# Editing a nanobody against a Roseburia DUF3848 protein

The target is a DUF3848 domain-containing protein from Roseburia sp. 1XD42-69: MNYQEYRQSLNQRLTDKVQRELSSFREEMQAKMPQEIYDAAYQIAMKEEIADCFSNADYSPQAAKALMKSPNLLQDVYEEFQPFRLEMYGTGCE

The starting nanobody, numbered sequentially along its chain: EVQLQASGGGLVQPGGSLRLSCAASGIDIALYITSWYRQAPGKQREVVATINIVGQTKYQDSVEGRFTISRDMAKNTVYLQMNSLKPEDTAVYFCNARLFRSSGEDYWGQGTQVTVSS

All structures and outcomes here are computed predictions, not laboratory measurements.

1. How do L31I, V54F, Q56Y and F100L alter recognition of the target? Predicted recognition worsens, so the starting design remains the template, the best design so far. The binder shifts, and the new aromatic rings both meet target F81. In CDR3, L100 keeps only target V77, where phenylalanine also covered L67, L73, D76 and E80, and binder I53 loses its backbone hydrogen bond to target Y59. No single edit can be blamed.

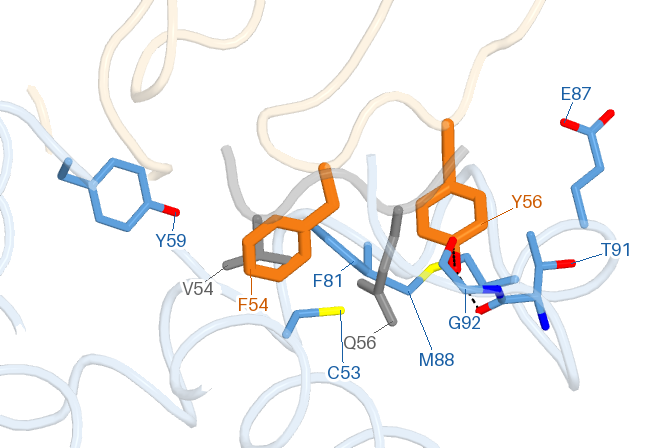
V54F and Q56Y near target C53, F81, M88 and G92, with old side chains gray, new ones orange and target residues blue. Dashes in these pictures mark polar contacts in a single prediction; a bond that most other predictions lack is treated as absent in the text.

2. Is R101H favourable or unfavourable for binding? Neither; it looks neutral in the prediction, and the template stays. In CDR3, arginine forms a salt bridge with target D76, while histidine simply rests against it. The charge pair appears dispensable.

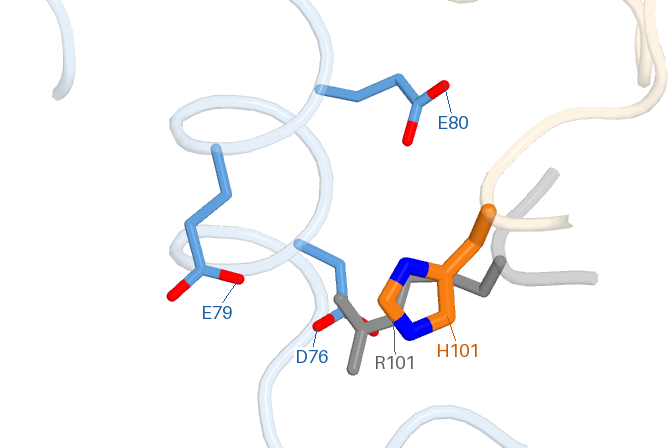
R101H with target D76, E79 and E80.

3. Is V54A bad news for binding? No, the prediction is good news, and this becomes the template. Valine in CDR2 touches target C53, F54 and V77; alanine keeps only F54. Meanwhile binder V47 and T50 gain contact with target M88, and T50 with F84. A smaller side chain may let the neighbouring surface settle closer.

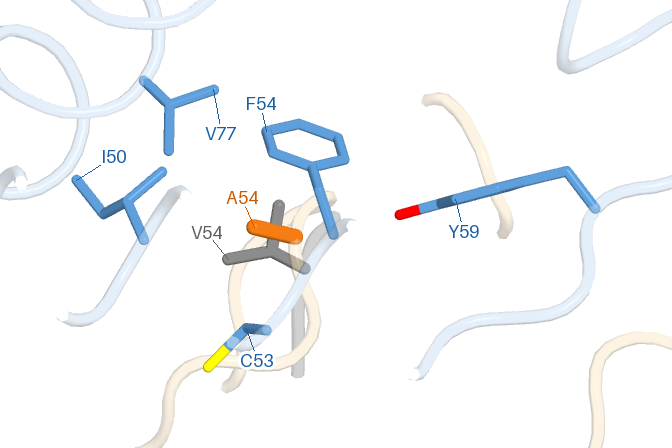
V54A among target I50, C53, F54 and V77.

4. How does K58V alter recognition? Predicted recognition is essentially unchanged, so the edit is dropped. This CDR2 lysine hydrogen-bonds to target Y42 and lies against F81, M88 and T91. Valine gives up Y42 and T91 but adds F84, R85, Y89 and G90. Binder V47 and T50 lose some packing, so gains and losses may cancel.

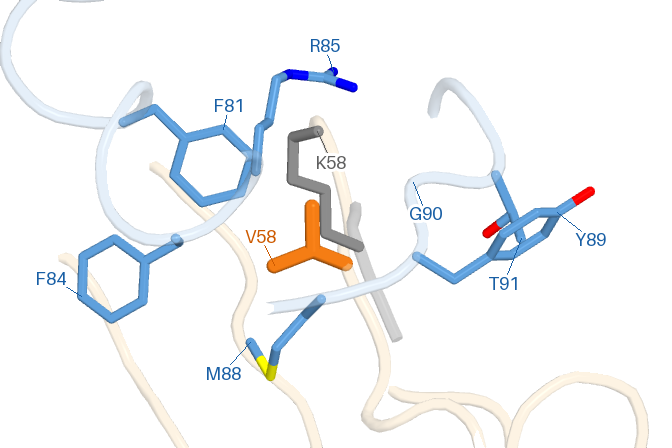
K58V beside target F81, F84, M88 and Y89.

5. Is L31I favourable on its own? It is predicted to be neutral and is not kept. Leucine in CDR1 lies along target A63, A66 and L67, whereas isoleucine reaches only L67. A similarly sized aliphatic side chain seems sufficient.

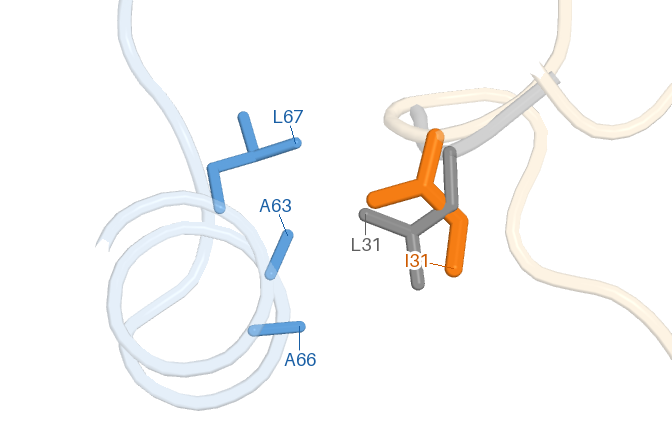
L31I with target A63, A66 and L67.

6. Is K58A bad news? It is neither good nor bad in the model, and the template stands. Alanine loses the hydrogen bond to target Y42 but still meets F81 and M88, while binder T57 gains a backbone hydrogen bond to target R85. As with valine, lysine's length and charge seem unnecessary.

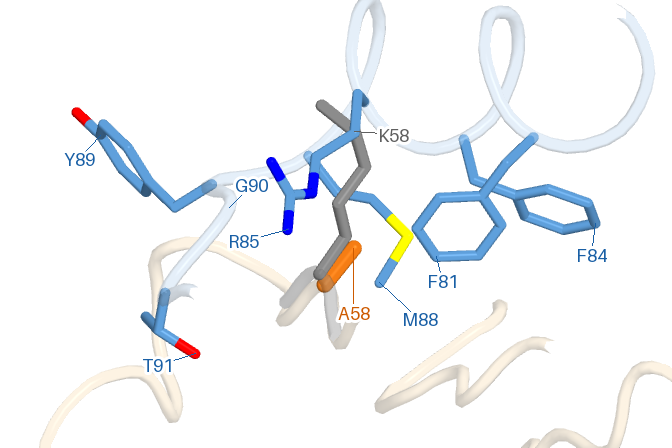
K58A near target F81, R85 and M88.

7. What do S35Y, I51M, N52E and G55S do to recognition? Predicted recognition worsens sharply, and all are discarded. In the template, binder N52 sits against target V77 and F81, and G55 hydrogen-bonds backbone to backbone with target E94. The variant cannot be placed reliably, so its contacts offer no explanation. A new negative charge near target E80 is one possible cause.

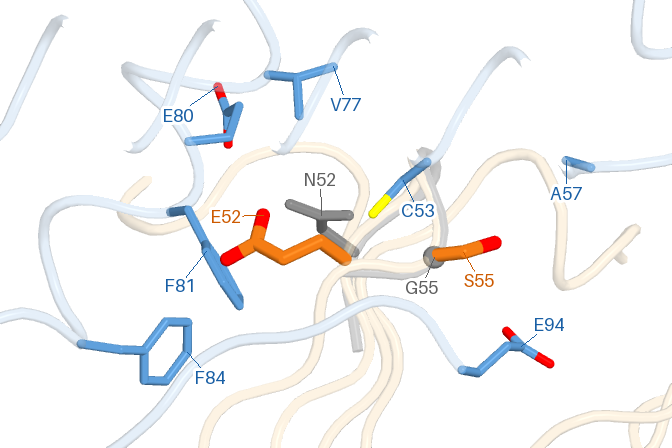
G55S and N52E overlaid on the template's pose, near target V77, E80, F81 and E94.

8. Is L31F favourable or unfavourable? It is predicted to be strongly unfavourable and is dropped. The binder adopts a different pose, with the ring against the target loop from N56 to Y59 instead of leucine's patch of A63, A66 and L67. That patch probably cannot accommodate an aromatic ring.

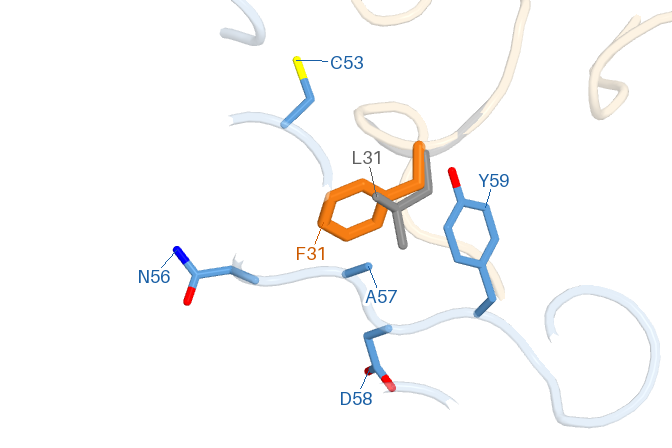
L31F beside target N56, A57, D58 and Y59, with the template overlaid on the variant's pose.

9. Are I33Q, I51N, T57S and R101Y bad news? Yes, predicted binding suffers, and the template stays. Binder Q33 still meets target E80, and S57 keeps a backbone hydrogen bond to target G92. But N51 only grazes target E94, which isoleucine leaned on, and Y101 loses arginine's hold on target S70 and D76. Their separate costs are unknown.

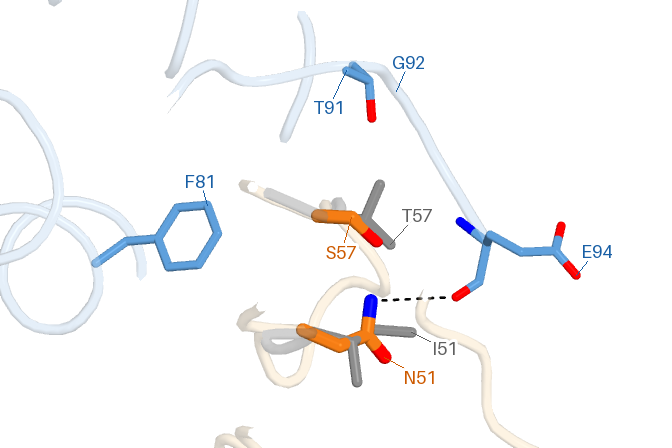
T57S and I51N near target T91, G92 and E94.

10. How does I51G alter recognition? Predicted recognition holds about steady, and the edit is not kept. Removing this CDR2 side chain ends its contact with target E94, leaving just a brush with F81. That packing seems to contribute little.

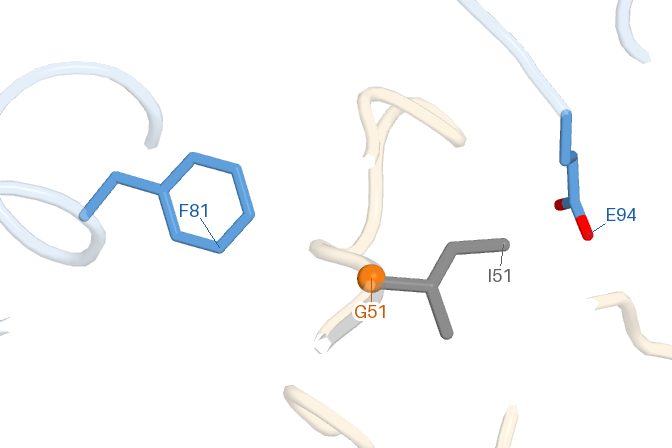
I51G with target F81 and E94.

11. Are I33V, T50G, I53L and T57L favourable together? The set looks neutral in the model and is not adopted. Binder G50 gives up most of threonine's contact with target F81, F84 and M88, while L53 trades target V77 for L67 and E80. The backbone hydrogen bonds from binder 53 to target Y59 and binder 57 to target G92 survive, which may explain the tolerance.

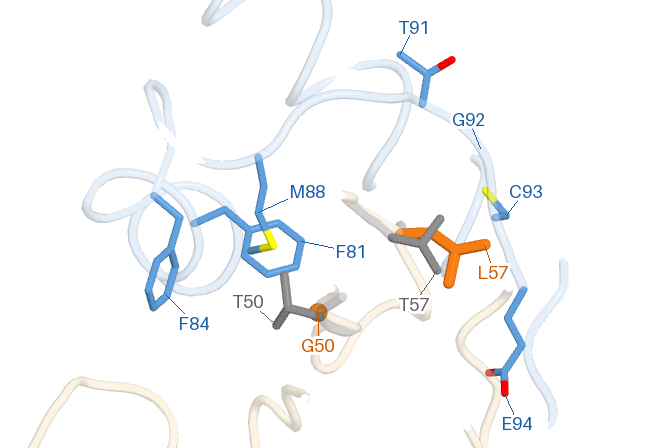
T57L and T50G near target F81, M88, G92 and E94.

12. Are I33Y, I53M, K58A and Y59W bad news? Yes, the prediction is very bad, and the template stands. No dependable pose emerges. In the template, binder I33 meets target E80, while binder I53 and Y59 make backbone hydrogen bonds to target Y59 and Y89, respectively. Since K58A was harmless alone, suspicion falls on the bulkier replacements or the combination.

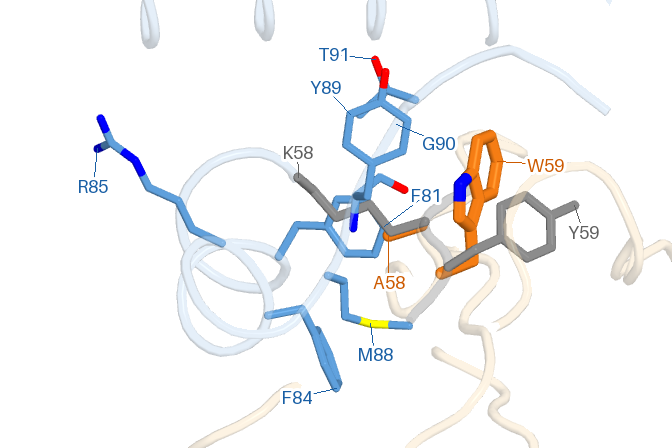
K58A and Y59W overlaid on the template's pose, near target F81, M88 and Y89.

13. How does N52H alter recognition? Predicted recognition becomes much worse, so asparagine stays. Histidine keeps its contacts with target V77 and F81 and adds E80, but binder T50 loses target F81 and F84, and binder V47 loses F84. The ring may wedge the neighbouring surfaces apart.

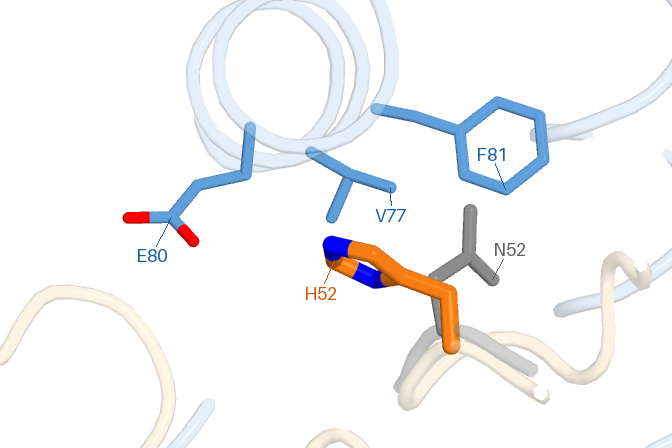
N52H against target V77, E80 and F81.

14. Are I33G, I53V, Q56M and K58A favourable or unfavourable? They are predicted to be favourable, and all enter the template. Methionine trades glutamine's hydrogen bond to target E49 for packing across M46, E49, I50, C53 and F81, a largely nonpolar surface suited to its flexible chain. Binder V53 moves from target V77 to F54 and L67, keeping its backbone bond to Y59. Binder G33 lets go of target E80, and A58 still meets F81 and M88. The credit belongs to the set.

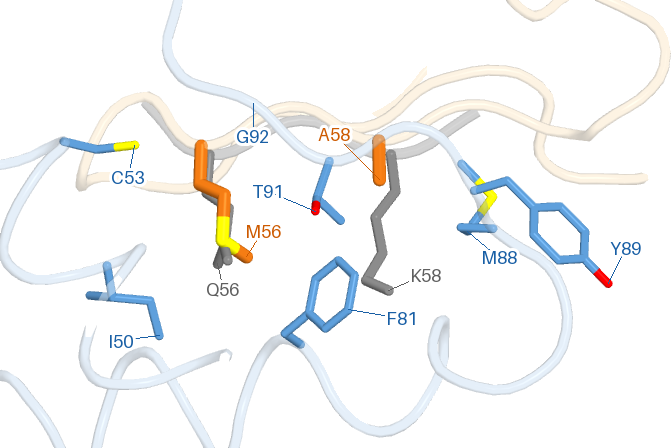
Q56M and K58A near target I50, C53, F81 and M88.

15. Is A54L bad news? Yes, predicted binding falls steeply, and alanine stays. Leucine adds target I50, C53 and V77 to alanine's contact with F54. However, binder V53 loses target F54, N52 loses target V77, and T50 loses target M88. As trial 3 suggested, bulk here seems to displace the neighbours.

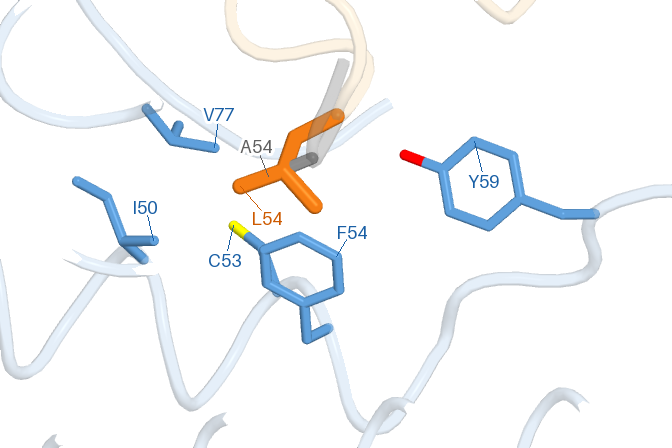
A54L among target I50, C53, F54 and V77.

16. How does T57H alter recognition? Predicted recognition is about the same, and the template stands. Histidine lies against target G92 and C93 instead of E94, preserving threonine's hydrogen bonds to the G92 backbone. Binder R71 loses a hydrogen bond to target E94, with little apparent net cost.

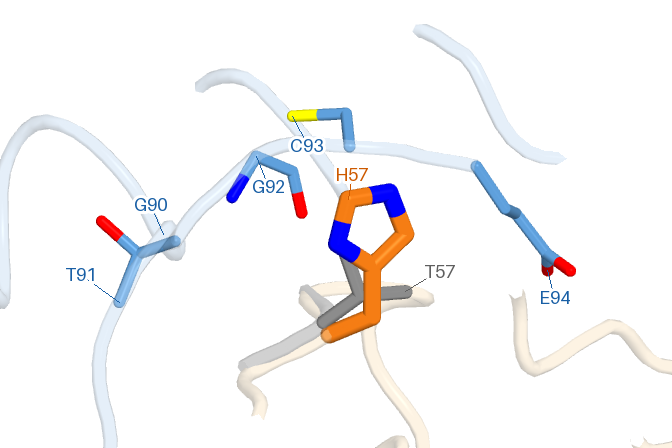
T57H along target G92, C93 and E94.

17. Is L31R favourable or unfavourable? It is predicted to be unfavourable and is dropped. Arginine retains target A66 but loses A63 and L67, and binder M56 slips off target M46. A long, charged side chain is probably a poor match for this hydrophobic patch.

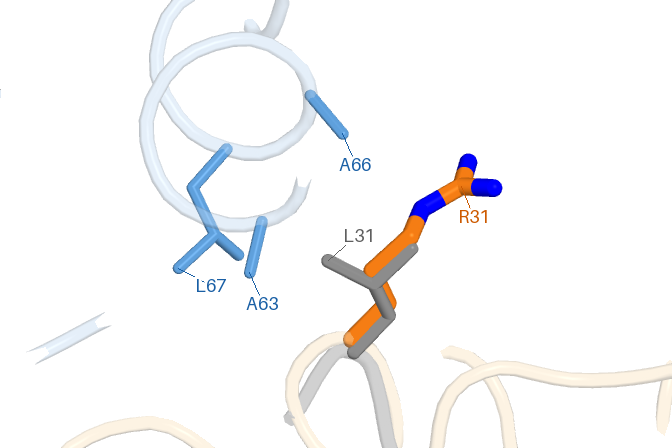
L31R with target A63, A66 and L67.

18. Is T57Y bad news? It is neither good nor bad in the prediction, so threonine remains. Tyrosine spreads along target T91 to E94 and keeps the backbone bond to G92. This position seems to work mainly through its main chain.

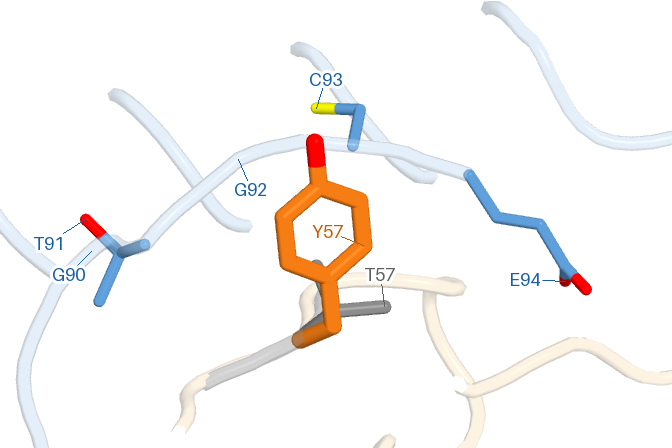
T57Y along target T91, G92, C93 and E94.

19. How do G33L, A54V, A58K and L99G alter recognition? Predicted recognition worsens, and the template stays. Binder L33 newly reaches target E80, F81 and F84, K58 adds target Y89 and G90, and G99 loses a faint touch on target E80. Binder V54 regains target C53 and V77, while binder V53 loses target F54 and L67. This echoes the crowding seen with A54L, although the edits cannot be separated.

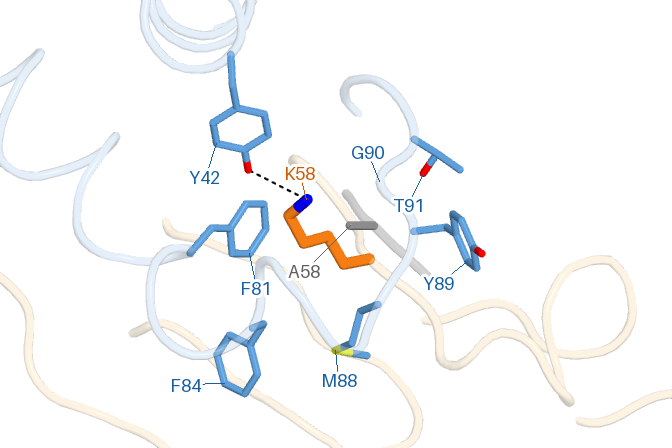
A58K near target F81, M88, Y89 and G90.

The best design is the template from trial 14, carrying I33G, I53V, V54A, Q56M and K58A. Its interface is confidently modelled, and it is predicted to bind far better than the start.

Its sequence is: EVQLQASGGGLVQPGGSLRLSCAASGIDIALYGTSWYRQAPGKQREVVATINVAGMTAYQDSVEGRFTISRDMAKNTVYLQMNSLKPEDTAVYFCNARLFRSSGEDYWGQGTQVTVSS

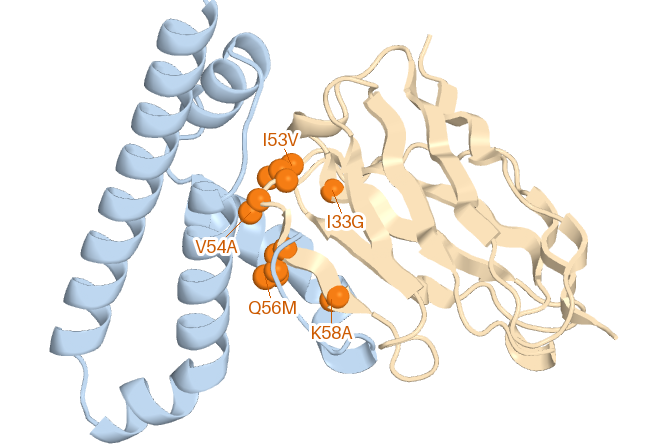
The final complex, with the target pale blue, the binder pale orange and side chains that differ from the start as orange spheres.

For this target, the predictions favour a close, largely hydrophobic fit led by CDR2. They prefer alanine at binder 54, against target F54, and compact asparagine at binder 52, against target V77. Binder M56 covers target M46, I50, C53 and F81, and binder V53 meets target F54 and L67, though these arrived together with G33 and A58 and were never tested alone.

On the flanks, leucine or isoleucine suits binder 31, beside target L67. Binder F100 covers target L67, S70, L73 and D76, and binder V47 and T50 cover target F84 and M88. Backbone hydrogen bonds join binder 53, 55, 57 and 59 to target Y59, E94, G92 and Y89, respectively, while binder 51, 57 and 58 tolerate varied side chains, and 101 accepts histidine.

The predictions argue against bulk at binder 54, histidine at 52, and phenylalanine or arginine at 31. An edit that adds contacts of its own can still weaken modelled binding when its neighbours lose theirs.